Client: The target is N-(5'-phosphoribosyl)anthranilate isomerase from Bacillus licheniformis.

Target sequence: MKKPSLKYCGIHSLEDLKVTARSKADYLGFIFAESKRSVDPADVKRWCGETDTPGKKLVGVFVNENMSRMAEIVKDAGLDVIQLHGDETAADIKRLKSMTDCEIWKALPHGNDTVQSMASFAPYIDGYVIDSSVKGMRGGTGVSFSWDSVPLYIDAAQREGKRLFIAGGVNPDTIADLLKRRPPGIDLASGIEERGRKSEKLISLLEERMFEHVFISE

Starting minibinder: MPDLTPEQLRDRRRREGKRILRILYRAVASGKTPEGQPFGLSPEARAAAIAGLWDAYEFLEAN

Modelled complex:
């Protein structure tokens, strides 16, 4: 089995960045929208100047943010990816592509219309993040949806040649069940936190369980 | 055995390398030799060994 891409999101302190920089994650995410994990762009720039992140891609997560502002933030902080987690339209994204060299990902809630939405965004984006929408929140709720739908999203993303991340309710206790669906990418935030901080212990446990599943499944 | 192409040789080496890594992983994860004899690893040594096996696996996948 090929190892899925791994994203740790919600880095919101220098210590979080240091802990996750040493991890097996491929992507590290910063949230520039209202959240209990929000960060100030100036802080992110400072932390990334102080901490090497070898082999990591840096992701800025935005919700309905001004496109010039997003392009400014990612250029100034040296980020590699813009993740759009709001109500951004295909027209918005087409315009944003002219303003930055970053990869652009679109987050979409799991739902009946999700595959249709994936198709409509496909010409303008590089990847998708499919996340739980339980209790009116967009992603990051920590509540998993039924992963029986994951193969549907894999097929849709493959048809368009796009990256795909599955988010929502991922933690060391649920990761093995998700991996049975062979997701090409996995995104999580709270599932590796203790007391609101990234936990090296939980990261090690998650990564051990991923390795065991990936390695044994061959 | 007939001569293998460079690509076939690489694939064979990759498969054999993964088989060896699985044996080592099972020993490290269980704390027992393949014959079932216990050996001591501190939790820290076990975690470090598993991380190293992950790196070796990724190397084999890329090469």
């Amino acid at each position: 089995m090929k190892k899925p891409s791994l994203k740790y999101c919600g880095i919101h302190s220098l210590e979080d960045l240091k802990v996750t920089a040493r991890s097996k994650a491929d992507y590290l995410g910063f949230i520039f929208a209202e959240s209990k994990r929000s960060v100030d762009p100036a802080d992110v720039k400072r932390w990334c100047g102080e901490t090497d992140t070898p082999g990591k891609k840096l992701v800025g997560v935005f919700v309905n943010e001004n496109m010039s502002r997003m392009a400014e933030i990612v250029k100034d902080a040296g980020l590699d990816v813009i993740q759009l987690h709001g109500d951004e339209t295909a027209a918005d994204i087409k315009r944003l592509k002219s303003m930055t060299d970053c990869e652009i990902w679109k987050a979409l809630p799991h739902g009946n219309d999700t595959v249709q939405s994936m198709a409509s965004f496909a010409p303008y984006i590089d990847g998708y993040v499919i996340d739980s929408s339980v209790k009116g929140m967009r992603g990051g709720t920590g509540v998993s949806f039924s992963w029986d739908s994951v193969p549907l999203y894999i097929d849709a993303a493959q048809r368009e040649g796009k990256r795909l991340f599955i988010a929502g309710g991922v933690n060391p206790d649920t990761i093995a069940d998700l991996l049975k669906r062979r997701p090409p990418g996995i995104d999580l935030a709270s599932g590796i936190e203790e007391r609101g901080r990234k936990s090296e212990k939980l990261i090690s446990l998650l990564e051990e369980r991923m390795f065991e599943h990936v390695f044994i499944s061959e | 055995m007939p001569d293998l192409t460079p690509e076939q040789l690489r694939d064979r080496r990759r498969r054999e390398g993964k088989r060896i890594l699985r044996i080592l992983y099972r020993a490290v994860a269980s704390g027992k030799t393949p014959e079932g004899q216990p050996f001591g690893l501190s939790p820290e040594a076990r975690a470090a060994a598993i991380a190293g096996l992950w790196d070796a696996y990724e190397f084999l996948e890329a090469n």

All structures here are predicted, and every verdict on binding is computed from them rather than measured.

The first trial puts K18→F in the binder's first helix and A51→D/D55→Y/Y57→R in its second. What happens?

Consultant: The ranking is essentially unchanged, so the starting design remains the baseline. Neither version is placed reliably on the target, which leaves no contacts to compare.

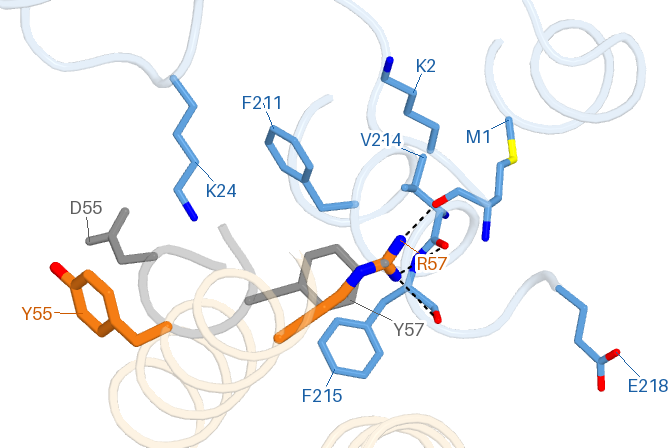
Binder substitutions Y57→R/D55→Y with target K24, F211 and F215, showing old side chains in gray, new ones in orange and target residues in blue. These views use one predicted model apiece and draw its polar contacts as dashes; the text goes by what most predictions agree on, which may be fewer bonds.

Client: What about E35→S/A47→D/W54→F/D55→A, in the loop and second helix?

Consultant: That ranks lower and is dropped. The binder's placement is still uncertain, so contacts cannot explain the decline.

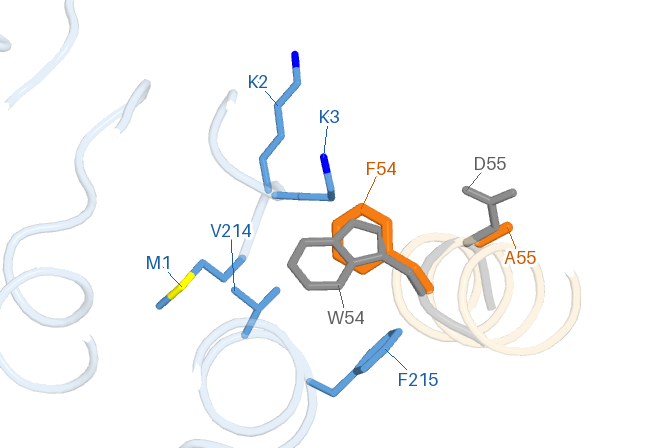
W54→F/D55→A with target K3, V214 and F215, the old binder superimposed on the new pose.

Client: And R22→H/R46→D/I50→M/Y57→W, across both helices?

Consultant: The set is predicted to be harmful. Again no dependable pose emerges, and no single substitution can be blamed.

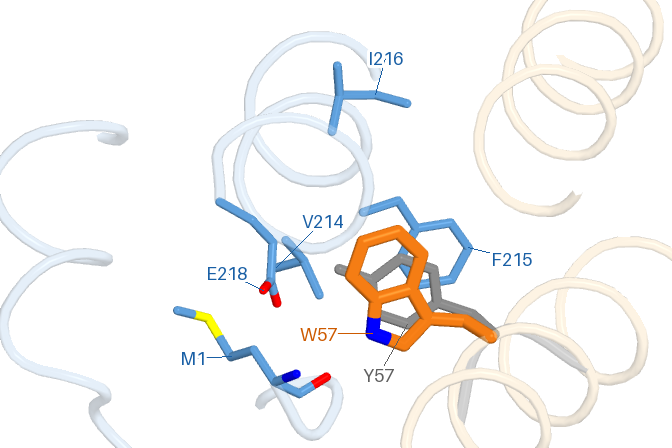
Y57→W with target V214, F215 and I216, the old binder overlaid on the new pose.

Client: How does W54→Q do alone, in the second helix?

Consultant: It ranks worse, and the starting design stays. Exchanging the bulky aromatic ring for a polar amide leaves the binder without a convincing position on the target.

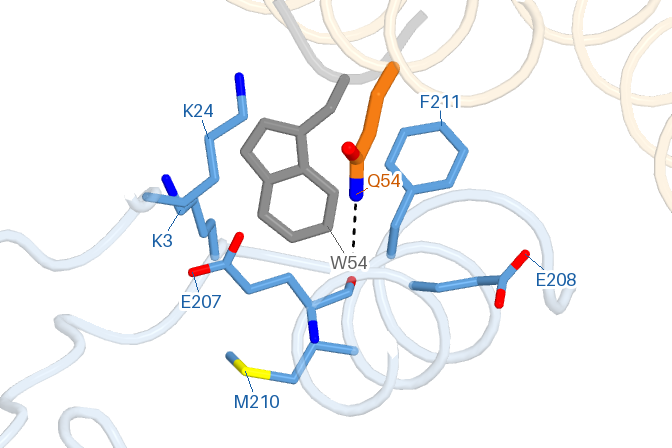
W54→Q with target K24, E207, E208 and F211.

Client: And W54→M at the same position?

Consultant: This ranks higher and becomes the baseline. The binder now has a credible pose, with M54 nestled against target K24, E207, E208 and F211. That ring and the carbon stems of the charged residues offer a nonpolar surface. Methionine probably suits it by being slimmer and more flexible than tryptophan, yet more hydrophobic than the similarly sized glutamine.

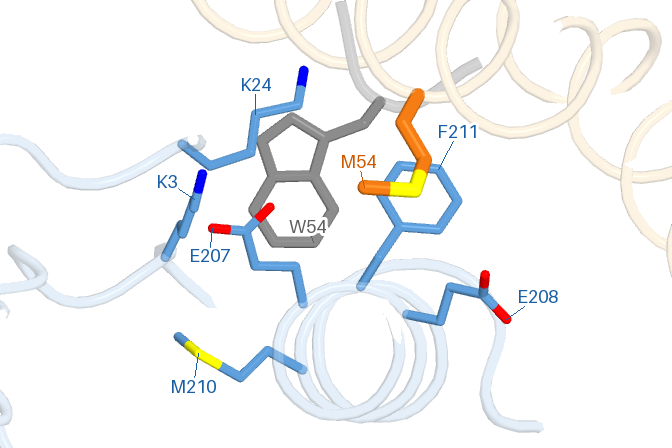
W54→M with target K24, E207, E208 and F211.

Client: With M54 in place, what does R26→W do in the first helix?

Consultant: The modelled interaction gets weaker, so R26 stays. The arginine rests against target I216 and hydrogen-bonds to its backbone. Tryptophan touches target E212 and I216 but lacks that bond, while binder M54 loses contact with target E207 and E208. Those losses may outweigh the ring's added packing.

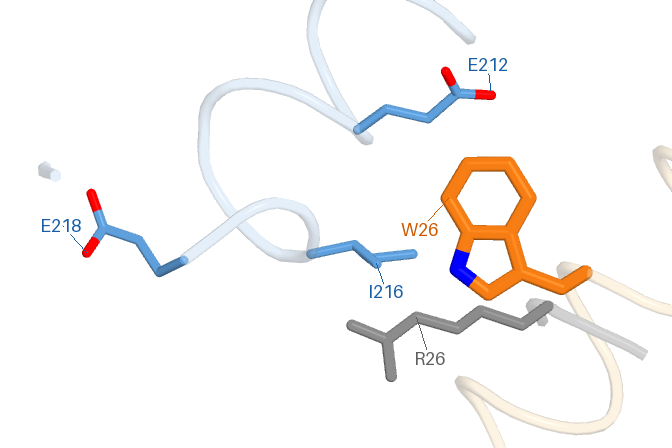
R26→W with target E212, I216 and E218.

Client: Suppose it comes with two second-helix substitutions, as R26→W/A47→Y/L53→V?

Consultant: The combination ranks better, and all three carry forward. W26 again trades the backbone bond for contact with target E212 alongside I216. Where A47 has no consistent partner, Y47 reaches target E200 in a loop and S204 in a helix. Position 53 makes no lasting target contact either way. Since W26 alone ranks lower, the gain seems to need one or both companions. The tyrosine's reach makes it the likelier contributor, though this trial does not separate them.

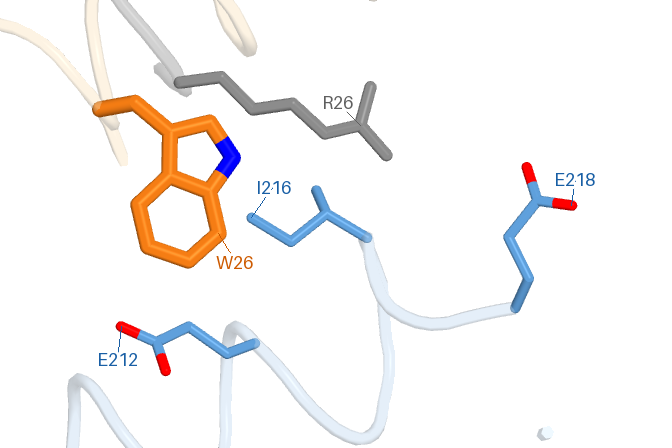
R26→W with target residues E212, I216 and E218.

Client: What comes of R46→K/D55→Q/E58→L, all in the second helix?

Consultant: It ranks far lower and is discarded. In the baseline, all three positions form salt bridges: R46 with target E208, D55 with target K24, and E58 with target K3 and K24. E58 also lies against target F215. The variant has no trustworthy pose. Lysine preserves the charge at 46, so removing two acids that face target lysines is the more plausible cause, but the effects are not isolated.

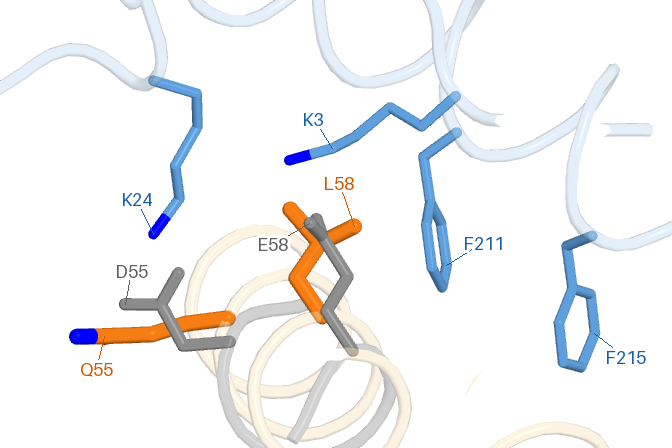
D55→Q/E58→L with target K3, K24, F211 and F215.

Client: How about R22→V/A29→K/S30→T in the first helix, together with G52→A in the second?

Consultant: That ranks slightly higher, and all four join the baseline. Unlike A29, which has no stable contact, K29 forms salt bridges with target E208 and E212. These acids sit about one helical turn apart, so one lysine can reach both. V22 touches target I216 just as arginine does, while positions 30 and 52 have no regular target partner before or after. The new charge pairing may explain the small gain, although alanine could also steady the helix better than glycine.

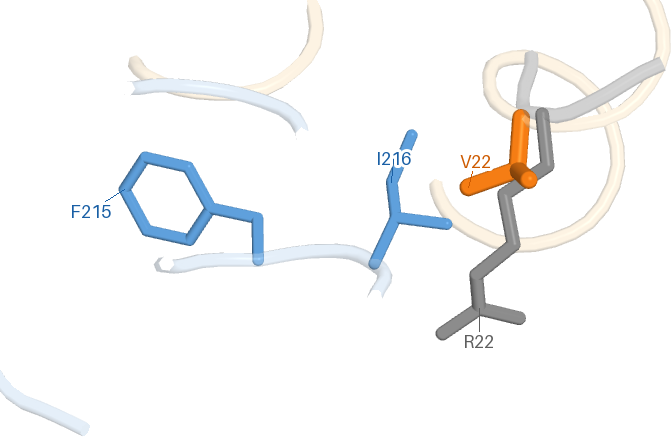
R22→V with target F215 and I216.

Client: What does K29→I do by itself?

Consultant: The modelled interaction gets much weaker, so K29 is kept. Isoleucine still touches target E208 but can form neither salt bridge. Elsewhere, binder Y47 leaves target E200 and S204 for K201, and binder W26 picks up target E218. This suggests that nonpolar contact is a poor replacement for a positive charge beside these glutamates.

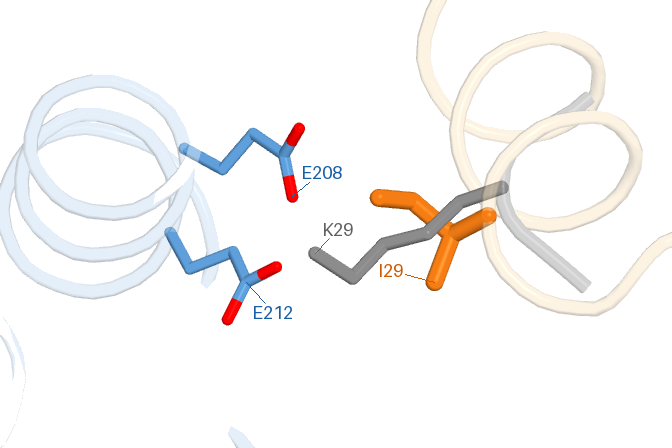
K29→I with target E208 and E212.

Client: And Y47→D, in the second helix?

Consultant: It is predicted to be very harmful, and the baseline stands. Y47 lies against target E200 and S204 and hydrogen-bonds to E200; with aspartate, the whole pose becomes uncertain. The short acid probably cannot cover the same surface, and its charge may repel target E200.

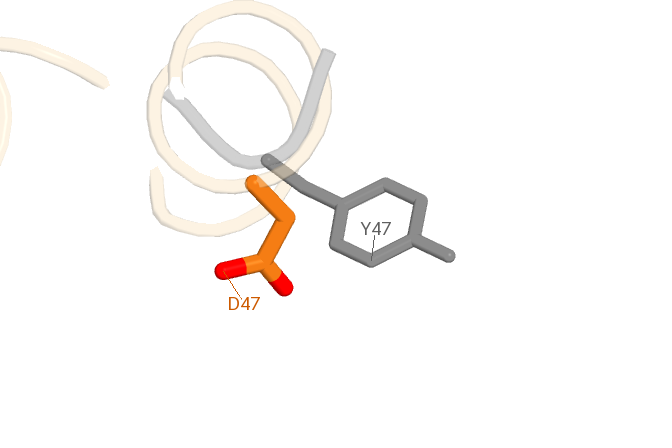
Y47→D with the old binder superimposed on the new pose and no target residue near enough to draw.

Client: What is the result of K29→A/Y47→A/M54→K/D55→A?

Consultant: This trial ranks far worse, and nothing is retained. The alanines remove the groups that bridge K29 to target E208 and E212, hydrogen-bond Y47 to target E200, and pair D55 with target K24. Lysine at 54 also puts a positive charge where methionine meets target K24. No reliable pose survives, and any of these changes could contribute.

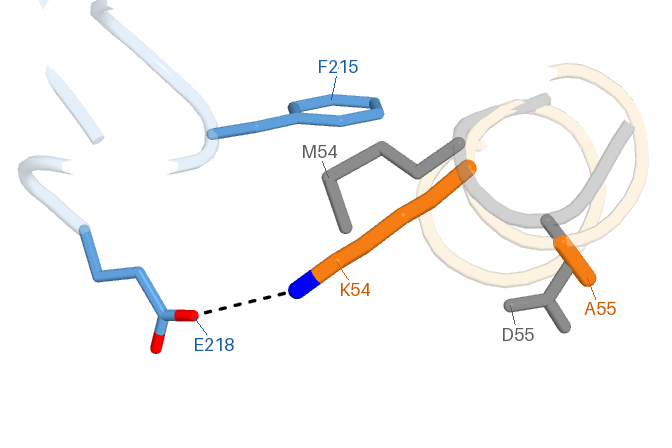
M54→K/D55→A with target F215 and E218, the old binder overlaid on the new pose.

Client: Back in the first helix, how does V22→F fare?

Consultant: It ranks lower, so valine remains. Both side chains touch target I216, and binder Y47 even gains a contact with target K201. The contacts do not account for the drop.

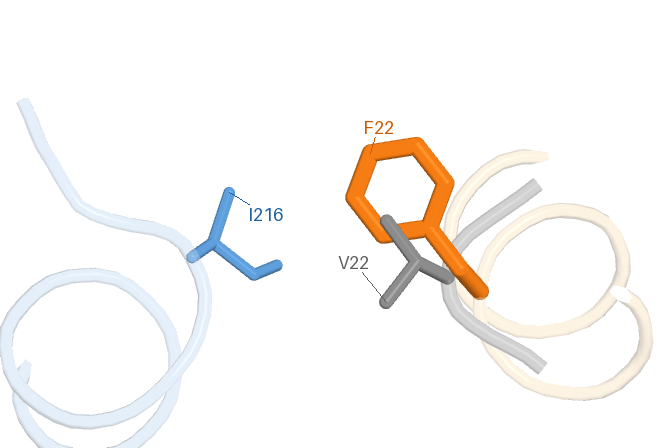
V22→F with target I216.

Client: What about W26→R/K29→A/Y47→A/M54→R?

Consultant: The design ranks much lower and is set aside. The baseline's W26 leans on target E212 and I216, and M54 on target K24, E208 and F211, whereas the variant cannot be placed with confidence. Arginine at 26 is compatible with an earlier pose, so suspicion falls more on losing the K29 salt bridges, losing the Y47 ring or adding charge at 54.

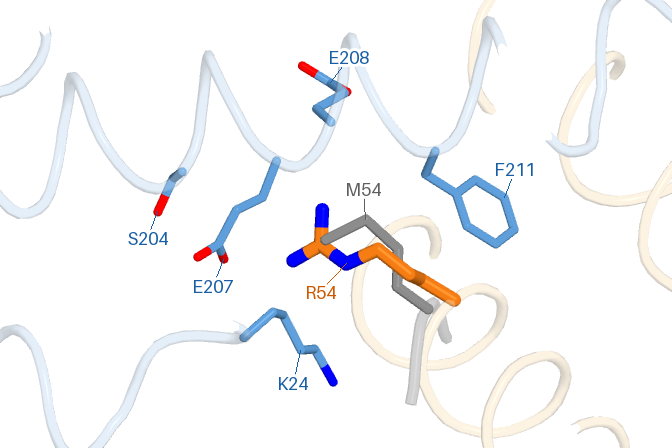
M54→R with target K24, E207, E208 and F211.

Client: And M54→Y/D55→Q/Y57→I, along the second helix?

Consultant: The modelled interaction becomes far weaker, leaving the baseline unchanged. M54's fit against target K24, E208 and F211, D55's salt bridge to target K24, and Y57's contact with target F211 and F215 give way to an uncertain pose. Crowding at 54, lost charge at 55 and lost aromatic packing at 57 are all possible reasons.

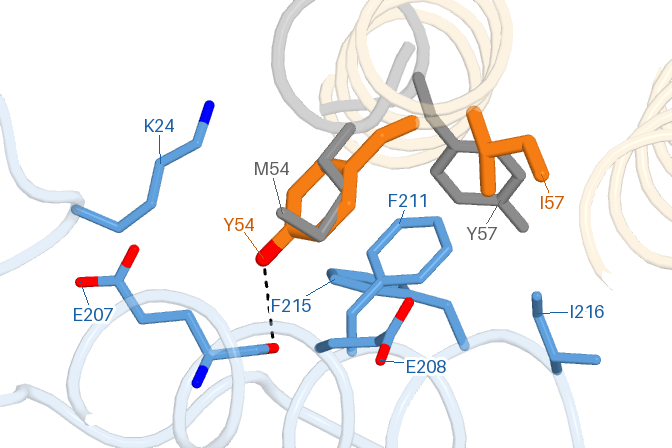
M54→Y/Y57→I with target K24, E208, F211 and F215.

Client: Which design ranks best overall?

Consultant: The one carrying R22→V/R26→W/A29→K/S30→T/A47→Y/G52→A/L53→V/W54→M. It ranks far higher than the start, with moderate confidence in its predicted interface.

Final sequence: MPDLTPEQLRDRRRREGKRILVILYWAVKTGKTPEGQPFGLSPEARYAAIAAVMDAYEFLEAN

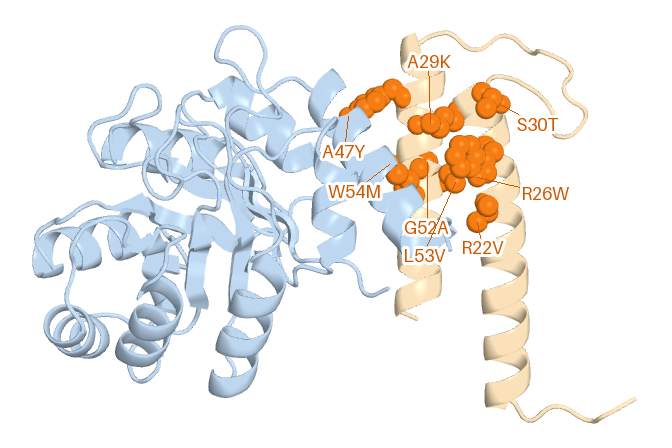
The whole final complex, with the target pale blue, the binder pale orange and side chains that differ from the start as orange spheres.

Client: So what does this target want from a binder?

Consultant: The predictions favor nonpolar packing on target F211, F215 and I216, bordered by complementary charges. Single substitutions give the clearest support for three binder positions: a flexible, hydrophobic methionine at 54, a positive lysine at 29 facing target E208 and E212, and a hydrogen-bonding tyrosine at 47 reaching target E200.

Grouped substitutions suggest keeping acids at binder 55 and 58 for target K24 and K3, and an aromatic at 57 for the target's phenylalanines. Binder V22 and W26 cover target I216, though tryptophan shows no predicted benefit alone. The model also sets Y25 against target F211, E212 and I216, I50 against target E208, and E61 against target F215, but none is tested individually.

The predictions disfavor glutamine or tryptophan at 54, isoleucine at 29, aspartate at 47 and phenylalanine at 22, along with combinations that strip away the binder's salt bridges.